Researcher: The target is a Fic family protein from Lactobacillus, possibly a single domain of it: MQFMLSNLDRPVDLDLVKEYNRIVCESLCDKPGEIRSYPVSITGTDYKPGMPAIGKIEEVLRLAKEIDHPIKQGFYLFDHIAREQWFNDGNERTAQLVANHVFVQNNAAMRAVPVEERENFWHKLVKFYETGQQDDLNDFLYKTSIGIMQGGLTMEKTREIEERNRKWLGLE

The starting design is a minibinder of 67 residues: MSEKAEFLLEQAEFFIEMFDIENYDLEIEETEDGDEVKVYVTDYDSGRTIIFRVDKEDYPSFKVVKR

Co-folded model of the target and the binder:
């Protein structure tokens, strides 16, 4: 994605998160990049996210910067954007792009969830929405989607982790 | 080609695919002894160069720079 590469020096602040949502939505939704002002329902679950508040969103973004481990920081942002549904639409894709912004700044990268794993992804998302427990979802995303490099690992360790994750998921 | 260069080319190809980079040049740079290898991906659409590197101690990294 050209925008991420062009703006990789920017810290993750609310303006950047809004820009990712605008890109994800483009002309497909009515108010791209605007913090949601209406209730939403999530298909497949009775969970109802509360209304987002800019003050709470900015606190989440501030706390994220205090997380030293970049993989944990990216997943923290993903989890909050997705479960709290900050925007009218495109919240999961926005969450992935924001998390990946942190990863790419830190010698890692997250791929899109493989097509064959998307149903499993939805089940893990719904479970996360209903329970608030992020570990199973984050482990799934790590195994399916984190791949290229992880800062602080040797070339050999990087290859071992990528191969293990592919074998674990049946992808190769 | 060296093992480090093969690794970096694989990583660069994943990066190119992941970010849908269509207009780029790719260049490989190795030291004479093969201790350091770099791969440069110049993305003409973003105006950025991604520099993939494996150092003497086999630590890979990448950095995005502006051109």
């Amino acid at each position: 994605m050209q925008f991420m590469l062009s703006n990789l020096d920017r810290p993750v602040d609310l303006d950047l998160v809004k820009e990712y949502n605008r890109i994800v939505c483009e002309s497909l939704c009515d108010k791209p990049g605007e913090i949601r002002s209406y209730p939403v329902s999530i298909t497949g679950t009775d969970y109802k996210p509360g209304m987002p508040a800019i003050g709470k969103i900015e606190e989440v973004l501030r706390l994220a910067k205090e997380i030293d481990h970049p993989i944990k920081q990216g997943f923290y942002l993903f989890d909050h954007i997705a479960r709290e549904q900050w925007f009218n639409d495109g919240n999961e894709r926005t969450a992935q792009l924001v998390a990946n912004h942190v990863f790419v700044q830190n010698n890692a990268a997250m791929r899109a969830v493989p097509v064959e794993e998307r149903e499993n992804f939805w089940h893990k998302l719904v479970k996360f929405y209903e329970t608030g427990q992020q570990d199973d979802l984050n482990d799934f995303l790590y195994k399916t989607s984190i791949g290229i490099m992880q800062g602080g690992l040797t070339m050999e360790k990087t290859r071992e982790i990528e191969e293990r994750n592919r074998k674990w998921l049946g992808l190769e | 080609m060296s093992e480090k260069a093969e690794f970096l080319l694989e990583q660069a190809e994943f990066f190119i695919e992941m970010f849908d980079i269509e207009n780029y040049d790719l260049e490989i740079e190795e030291t004479e002894d093969g201790d350091e290898v770099k791969v440069y991906v110049t993305d003409y659409d973003s105006g950025r160069t991604i520099i993939f590197r494996v150092d003497k101690e086999d630590y890979p990294s990448f950095k995005v720079v502006k051109r």

Modeller: Every structure and every effect on binding described here is a computational prediction, not a measurement.

Researcher: What does the substitution E3L do to the binder?

Modeller: It is predicted to be tolerated, with no real change. E3, in the binder's helix, rests against the target's M155, while leucine only grazes M155 and R159. Neither the charge nor the closer contact seems to matter much here. The starting design remains the best design so far.

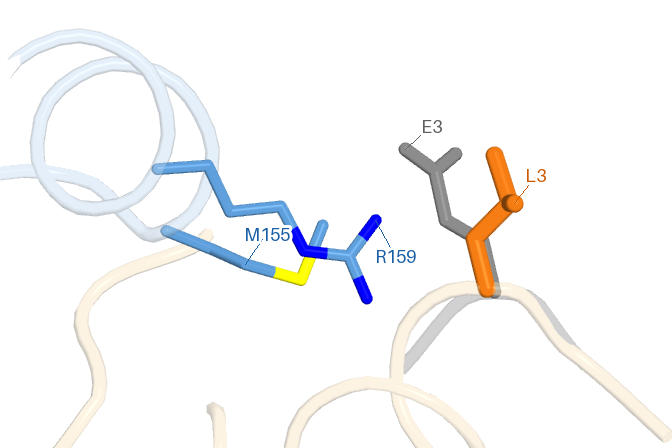
E3L beside the target's M155 and R159, with the old side chain gray, the new one orange and target residues blue. Only one of the repeated predictions is pictured each time, with dashes for its possible hydrogen bonds; the text counts only contacts that most of the models share.

Researcher: What about F7V, L8E and V54A together?

Modeller: That design is predicted to be severely damaging to binding, and it has no reliable placement on the target. F7, in the helix, lies against the target's M155, T158 and R159. The binder's L8, also helical, brushes the target's M149, and V54, in the third strand, brushes M155. Shrinking two side chains and charging another probably strips hydrophobic cover from these methionines, though the effects cannot be separated.

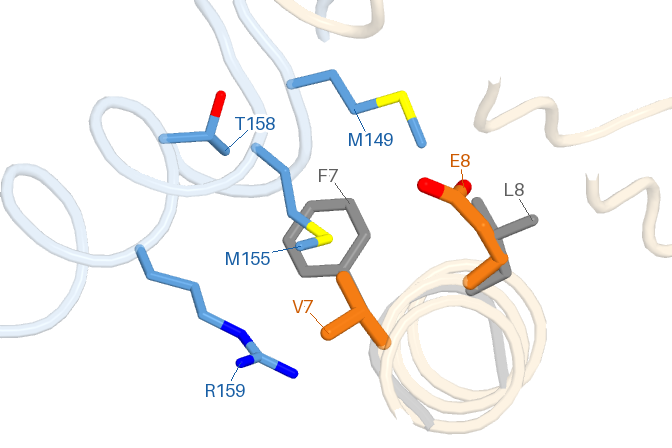
F7V and L8E, overlaid on the earlier design's pose, near the target's M149, M155, T158 and R159.

Researcher: And F7W with F15M and R48T?

Modeller: It comes out behind in the prediction, with an uncertain binding position. Besides enlarging F7, it replaces the helix's F15, which sits on the target's L5, V104 and I148. It also removes R48, in the third strand, which lies along the target's L5 and S6 and hydrogen-bonds to their backbone. Threonine is probably too short for that, but any of these substitutions could be responsible.

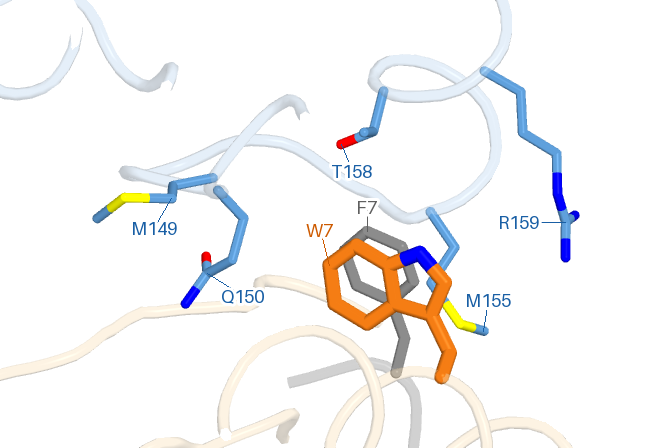
F7W with the target's M149, Q150, M155, T158 and R159.

Researcher: How does a design with F19S, R48L and D58S fare?

Modeller: It is computed to be strongly unfavorable, and no trustworthy complex emerges. The binder's F19, in the helix, covers a hydrophobic patch formed by the target's M1, M4, L5 and V104, which a small polar serine could hardly fill. Leucine cannot make the side-chain hydrogen bonds of R48. D58, in the fourth strand, pairs with the target's M155 through its backbone, which serine could in principle still do.

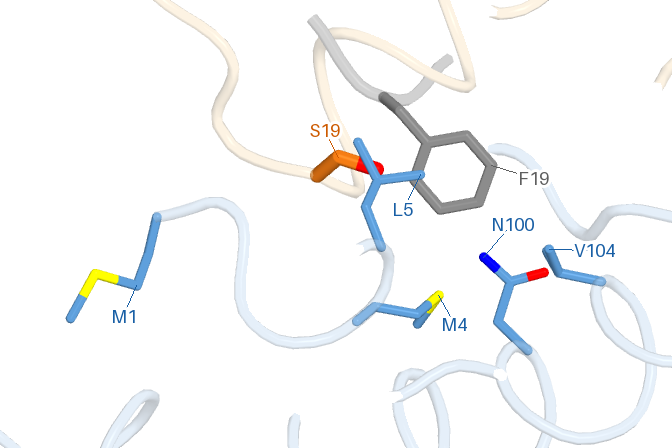
F19S with the target's M1, M4, L5, N100 and V104.

Researcher: What happens with E17D, I21A and F62P?

Modeller: The combination is predicted to be damaging, leaving the binder without a clear position. Its E17, in the helix, has no lasting target contact, and I21, in a loop, just reaches the target's L5. F62, in the fourth strand, nestles against the target's V104, N107, A108 and M149, with a backbone hydrogen bond to N107. Proline lacks both the aromatic ring and the backbone NH, so it is the likeliest cause, although it is not tested alone.

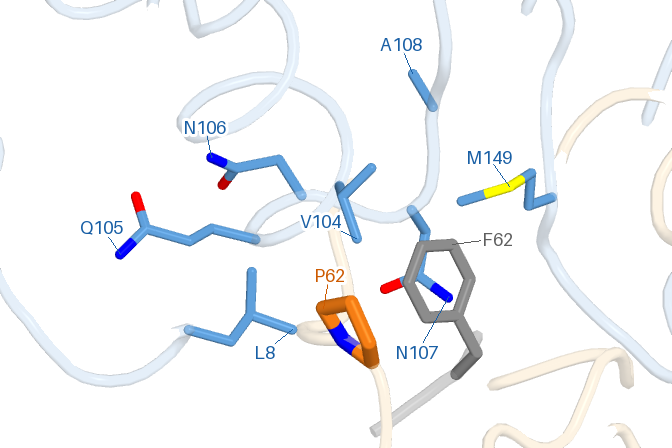
F62P with the target's L8, V104, Q105, N106, N107, A108 and M149.

Researcher: Take K4Y, Q11V and V54M.

Modeller: This design falls behind in the prediction. In the binder's helix, K4 leans on the target's M155 and Q11 on I148 and M149, while V54 lies at the edge of M155. Bulkier residues might crowd that methionine, and valine is shorter than glutamine and less suited to a helix. With no dependable model of the complex, these remain guesses.

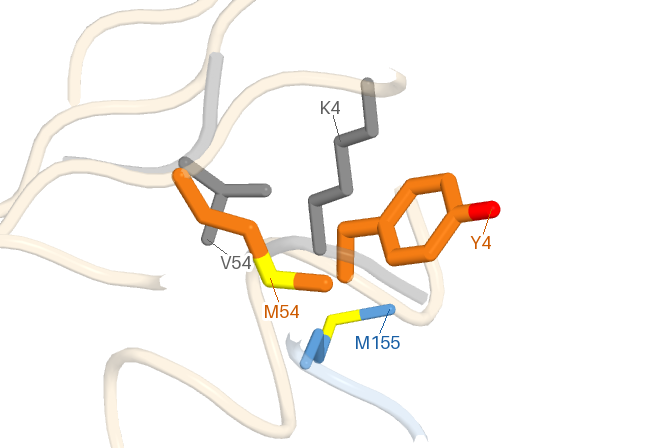
K4Y and V54M, overlaid on the earlier design's pose, around the target's M155.

Researcher: What does D58M do alone?

Modeller: It is computed to be unfavorable, and the binder's placement becomes uncertain. D58 bonds to the target's M155 backbone to backbone, so that contact does not explain the loss. Aspartate may help shape this end of the strand.

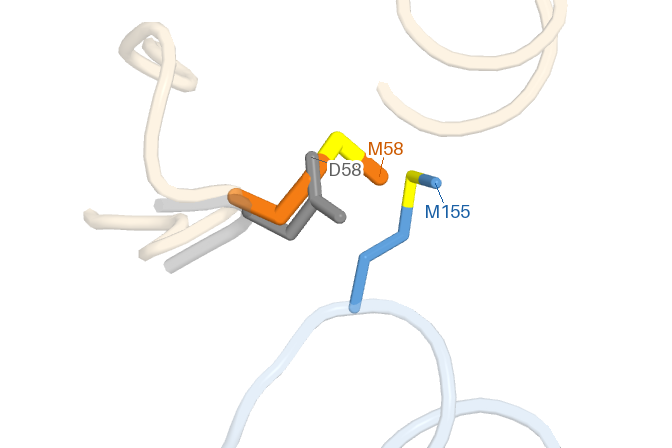
D58M, overlaid on the earlier design's pose, beside the target's M155.

Researcher: And E17V, V54P and P60A?

Modeller: Together they are predicted to be damaging, with no well-defined binding mode. P60, in the binder's fourth strand, fits against the target's M149, T154 and M155, and alanine offers less surface. Positions 17 and 54 contribute little direct contact, but valine in the helix and proline within a strand could both disturb the fold.

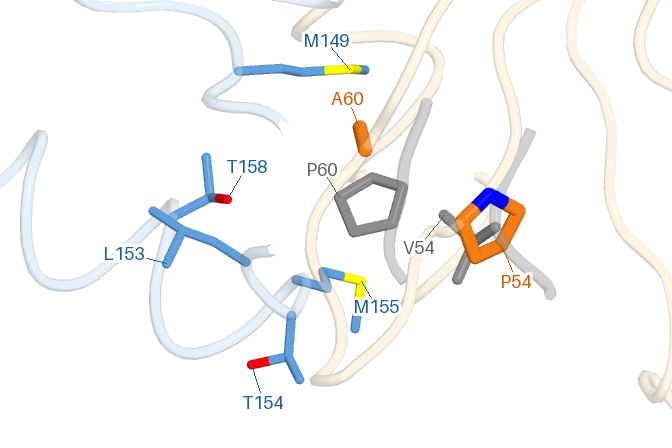
P60A and V54P, overlaid on the earlier design's pose, near the target's M149, L153, T154, M155 and T158.

Researcher: What about L8R, Q11Y and S46Y?

Modeller: That set also comes out behind in the prediction, without a credible docked structure. The binder's L8 and Q11 lie by the target's M149, and S46, in a loop, skims the target's Q2, L5 and S6. All the replacements are larger, so crowding is possible. The starting design is still the best design so far.

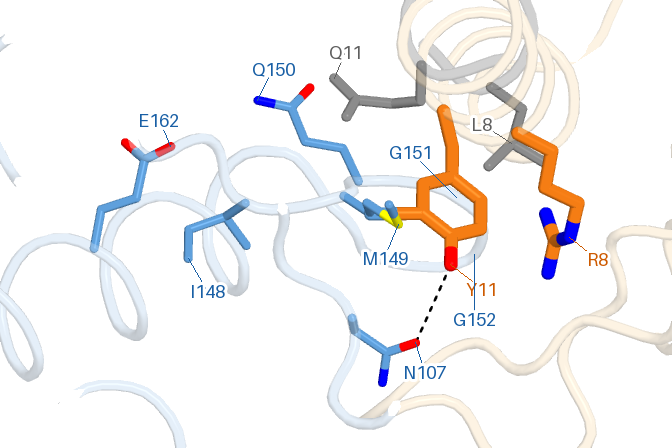
Q11Y and L8R with the target's N107, I148, M149, Q150, G151, G152 and E162.

Researcher: How does M18V do?

Modeller: It is predicted to be advantageous. M18, in the binder's helix, contacts the target's A109, whereas valine sits against M110 and R111 in the same loop. The binder's Q11 loses its contact with the target's I148. A compact hydrophobic side chain may let the helix settle better against this loop. M18V is carried forward in the best design so far.

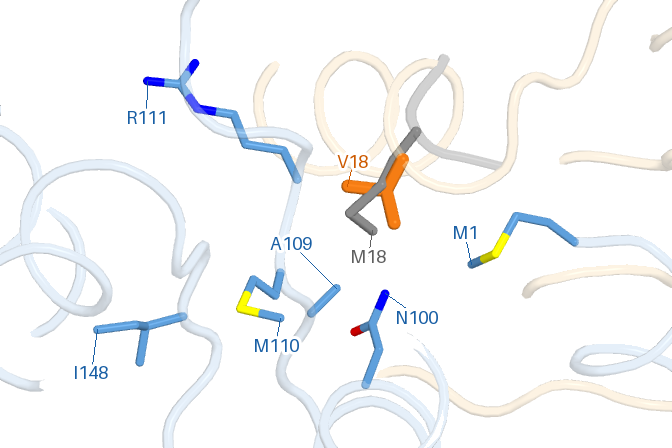
M18V with the target's M1, N100, A109, M110, R111 and I148.

Researcher: On that background, what does F14E do?

Modeller: It is computed to be unfavorable. F14, in the helix, now spans the target's A109, R111 and G147. Glutamate keeps only R111, with which it forms a salt bridge, and the binder's V54 loses contact with the target's M155. In this setting the charge pair apparently does not repay the lost packing, so F14 stays.

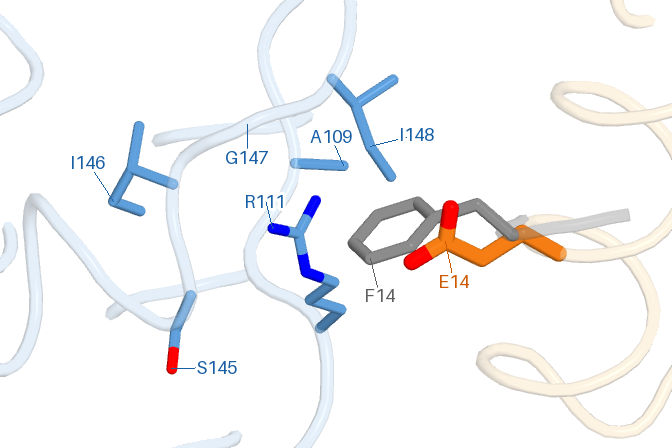
F14E with the target's A109, R111, S145, I146, G147 and I148.

Researcher: And S61D by itself?

Modeller: It comes out far behind in the prediction, and the binder has no convincing placement. S61, in the fourth strand, only lightly touches the target's N107 and M149. Such slight contacts do not explain so large a loss.

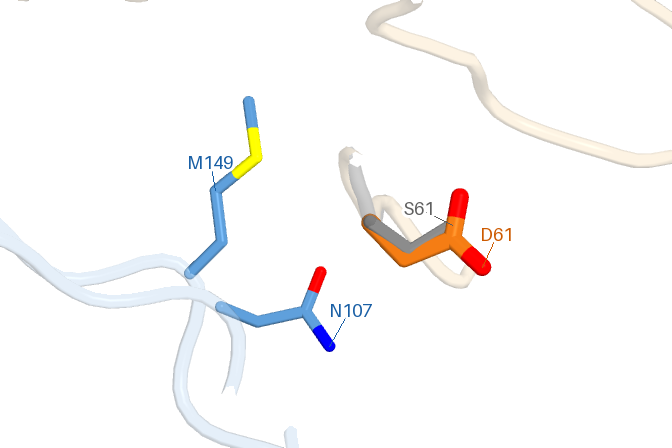
S61D, overlaid on the earlier design's pose, near the target's N107 and M149.

Researcher: What if S61D comes with Q11K and P60W?

Modeller: That design is predicted to be highly advantageous. P60 lay against the target's M149, T154 and M155. Tryptophan instead lies along M149, Q150 and G151, pairs its backbone with G152 and L153, and hydrogen-bonds to T158. Unlike proline it has a backbone NH, which plausibly helps the strand pair with this target loop.

K11 keeps the glutamine's contact with the target's M149 and turns a hydrogen bond with E162 into a salt bridge. D61 merely grazes the target's N107, G151 and G152. Elsewhere the binder's F14, I21 and D58 gain packing, while E3 and F52 lose it. The cost of aspartate at 61 evidently depends on its context, and no single substitution can take the credit. All three join the best design so far.

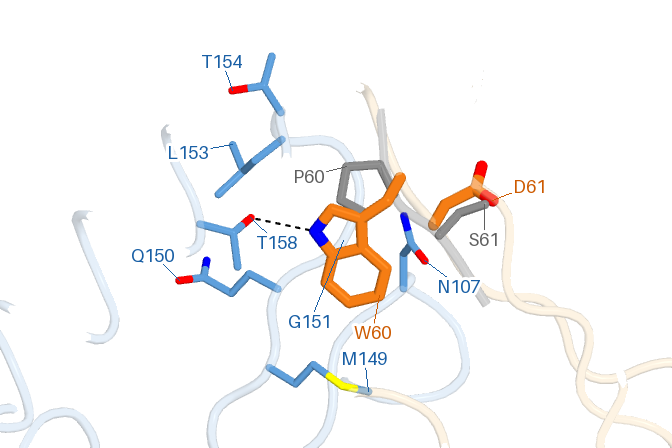
P60W and S61D with the target's N107, M149, Q150, G151, L153, T154 and T158.

Researcher: What about F14E now, along with D43G and Y59F?

Modeller: This comes out ahead in the prediction. F14 was touching the target's R111 and M149, and glutamate keeps M149, with no salt bridge to R111. In the second strand, glycine gives up D43's faint contacts with the target's Q2 and L5. In the fourth, F59 rests on the target's L153 and T154 as tyrosine did, so the hydroxyl seems dispensable.

The binder's F15 shifts from the target's L5 to A109, and its I50 picks up L5. Salt bridges from the binder's K11 to the target's E162, and from its K66 to the target's D9, disappear. Repacking may outweigh those losses, but F14E could be either helping or just carried along. The three substitutions are kept in the best design so far.

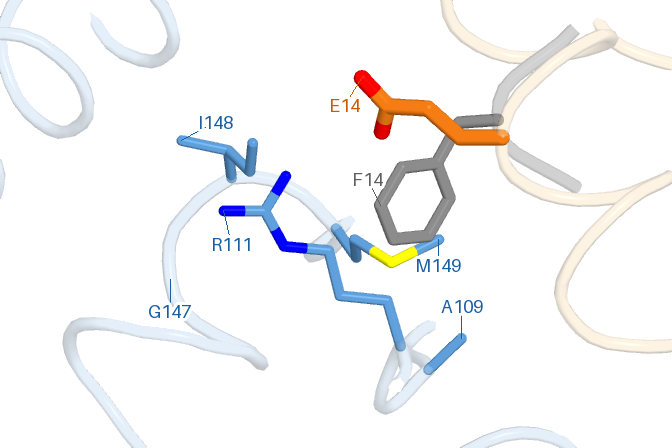
F14E with the target's A109, R111, G147, I148 and M149.

Researcher: How do F19K, F59K and D61S fare together?

Modeller: They are computed to be very unfavorable, with no reliable complex. The binder's F19 covers the target's M4, L5 and V104 and has a backbone bond to M1, while F59 covers L153 and T154. Lysines would bring charge onto largely nonpolar surfaces, a likely penalty. The effect of restoring serine at the lightly engaged position 61 cannot be separated out.

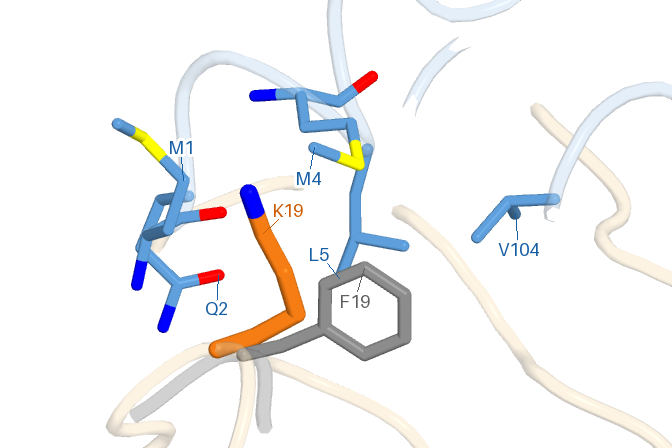
F19K, overlaid on the earlier design's pose, with the target's M1, Q2, M4, L5 and V104.

Researcher: And T49I?

Modeller: It is predicted to be damaging. Neither threonine nor isoleucine at this position in the third strand makes lasting contact with the target, so the interface offers no explanation. The effect may lie within the binder itself.

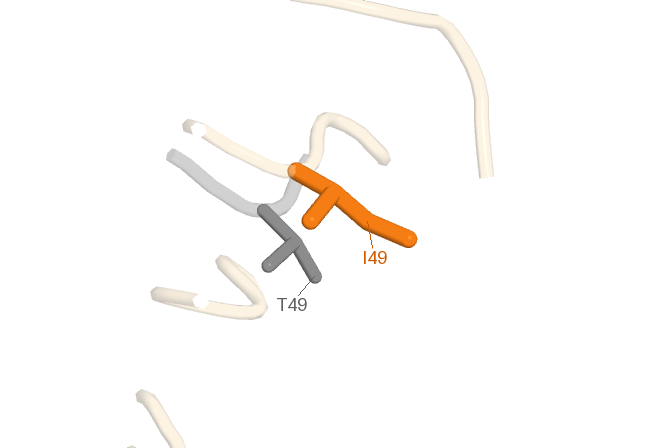
T49I, with no target residue close enough to be drawn.

Researcher: What about K11W, E14F and V18K?

Modeller: That design lands far behind in the prediction, its position on the target unresolved. In the binder's helix, K11 hydrogen-bonds to the backbone of the target's I148, E14 touches M149, and V18 rests on R111. Lysine at 18 may repel that arginine, and tryptophan at 11 may be too bulky. Phenylalanine at 14 suited earlier designs, so it is a less obvious suspect.

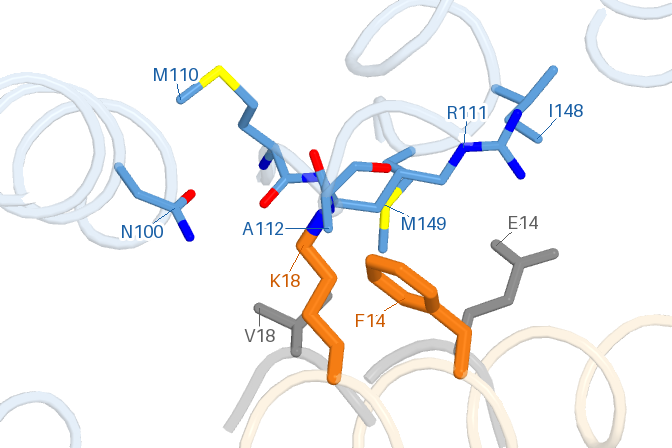
V18K and E14F, overlaid on the earlier design's pose, with the target's N100, M110, R111, A112, I148 and M149.

Researcher: Which design is best overall?

Modeller: The one carrying Q11K, F14E, M18V, D43G, Y59F, P60W and S61D. It comes out far ahead of the start in the prediction, and its interface is modelled with confidence.

Its sequence is: MSEKAEFLLEKAEEFIEVFDIENYDLEIEETEDGDEVKVYVTGYDSGRTIIFRVDKEDFWDFKVVKR

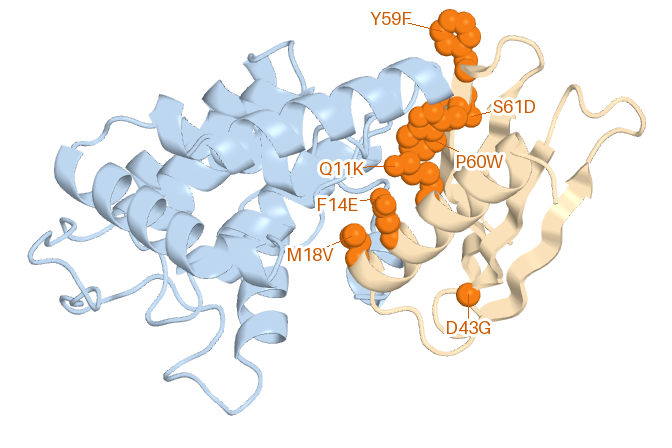
The final complex, with the target pale blue, the binder pale orange and side chains that differ from the start as orange spheres.

Researcher: What does this target want from a binder?

Modeller: The predictions favor hydrophobic packing supported by backbone hydrogen bonds, though many positions were changed only in groups. On the binder's helix, they favor aromatic residues at 7, 15 and 19, facing the target's M155, its A109 and M149, and its M4, L5 and V104, respectively. A compact hydrophobic residue at 18 suits the loop around the target's R111, and lysine at 11 can reach the backbone of its I148.

On the strands, they favor R48 against the backbone of the target's L5 and S6, aspartate at 58, and aromatic residues at 59, 60 and 62. W60 follows the target's loop from M149 to L153, and F62 sits by its V104, N107 and A108.

They disfavor designs that shrink or charge these aromatic anchors, put proline at 54 or 62, or place lysine at 18. A new salt bridge is no sure substitute for packing, and acidic residues at 14 and 61 are favored only in combination with other substitutions.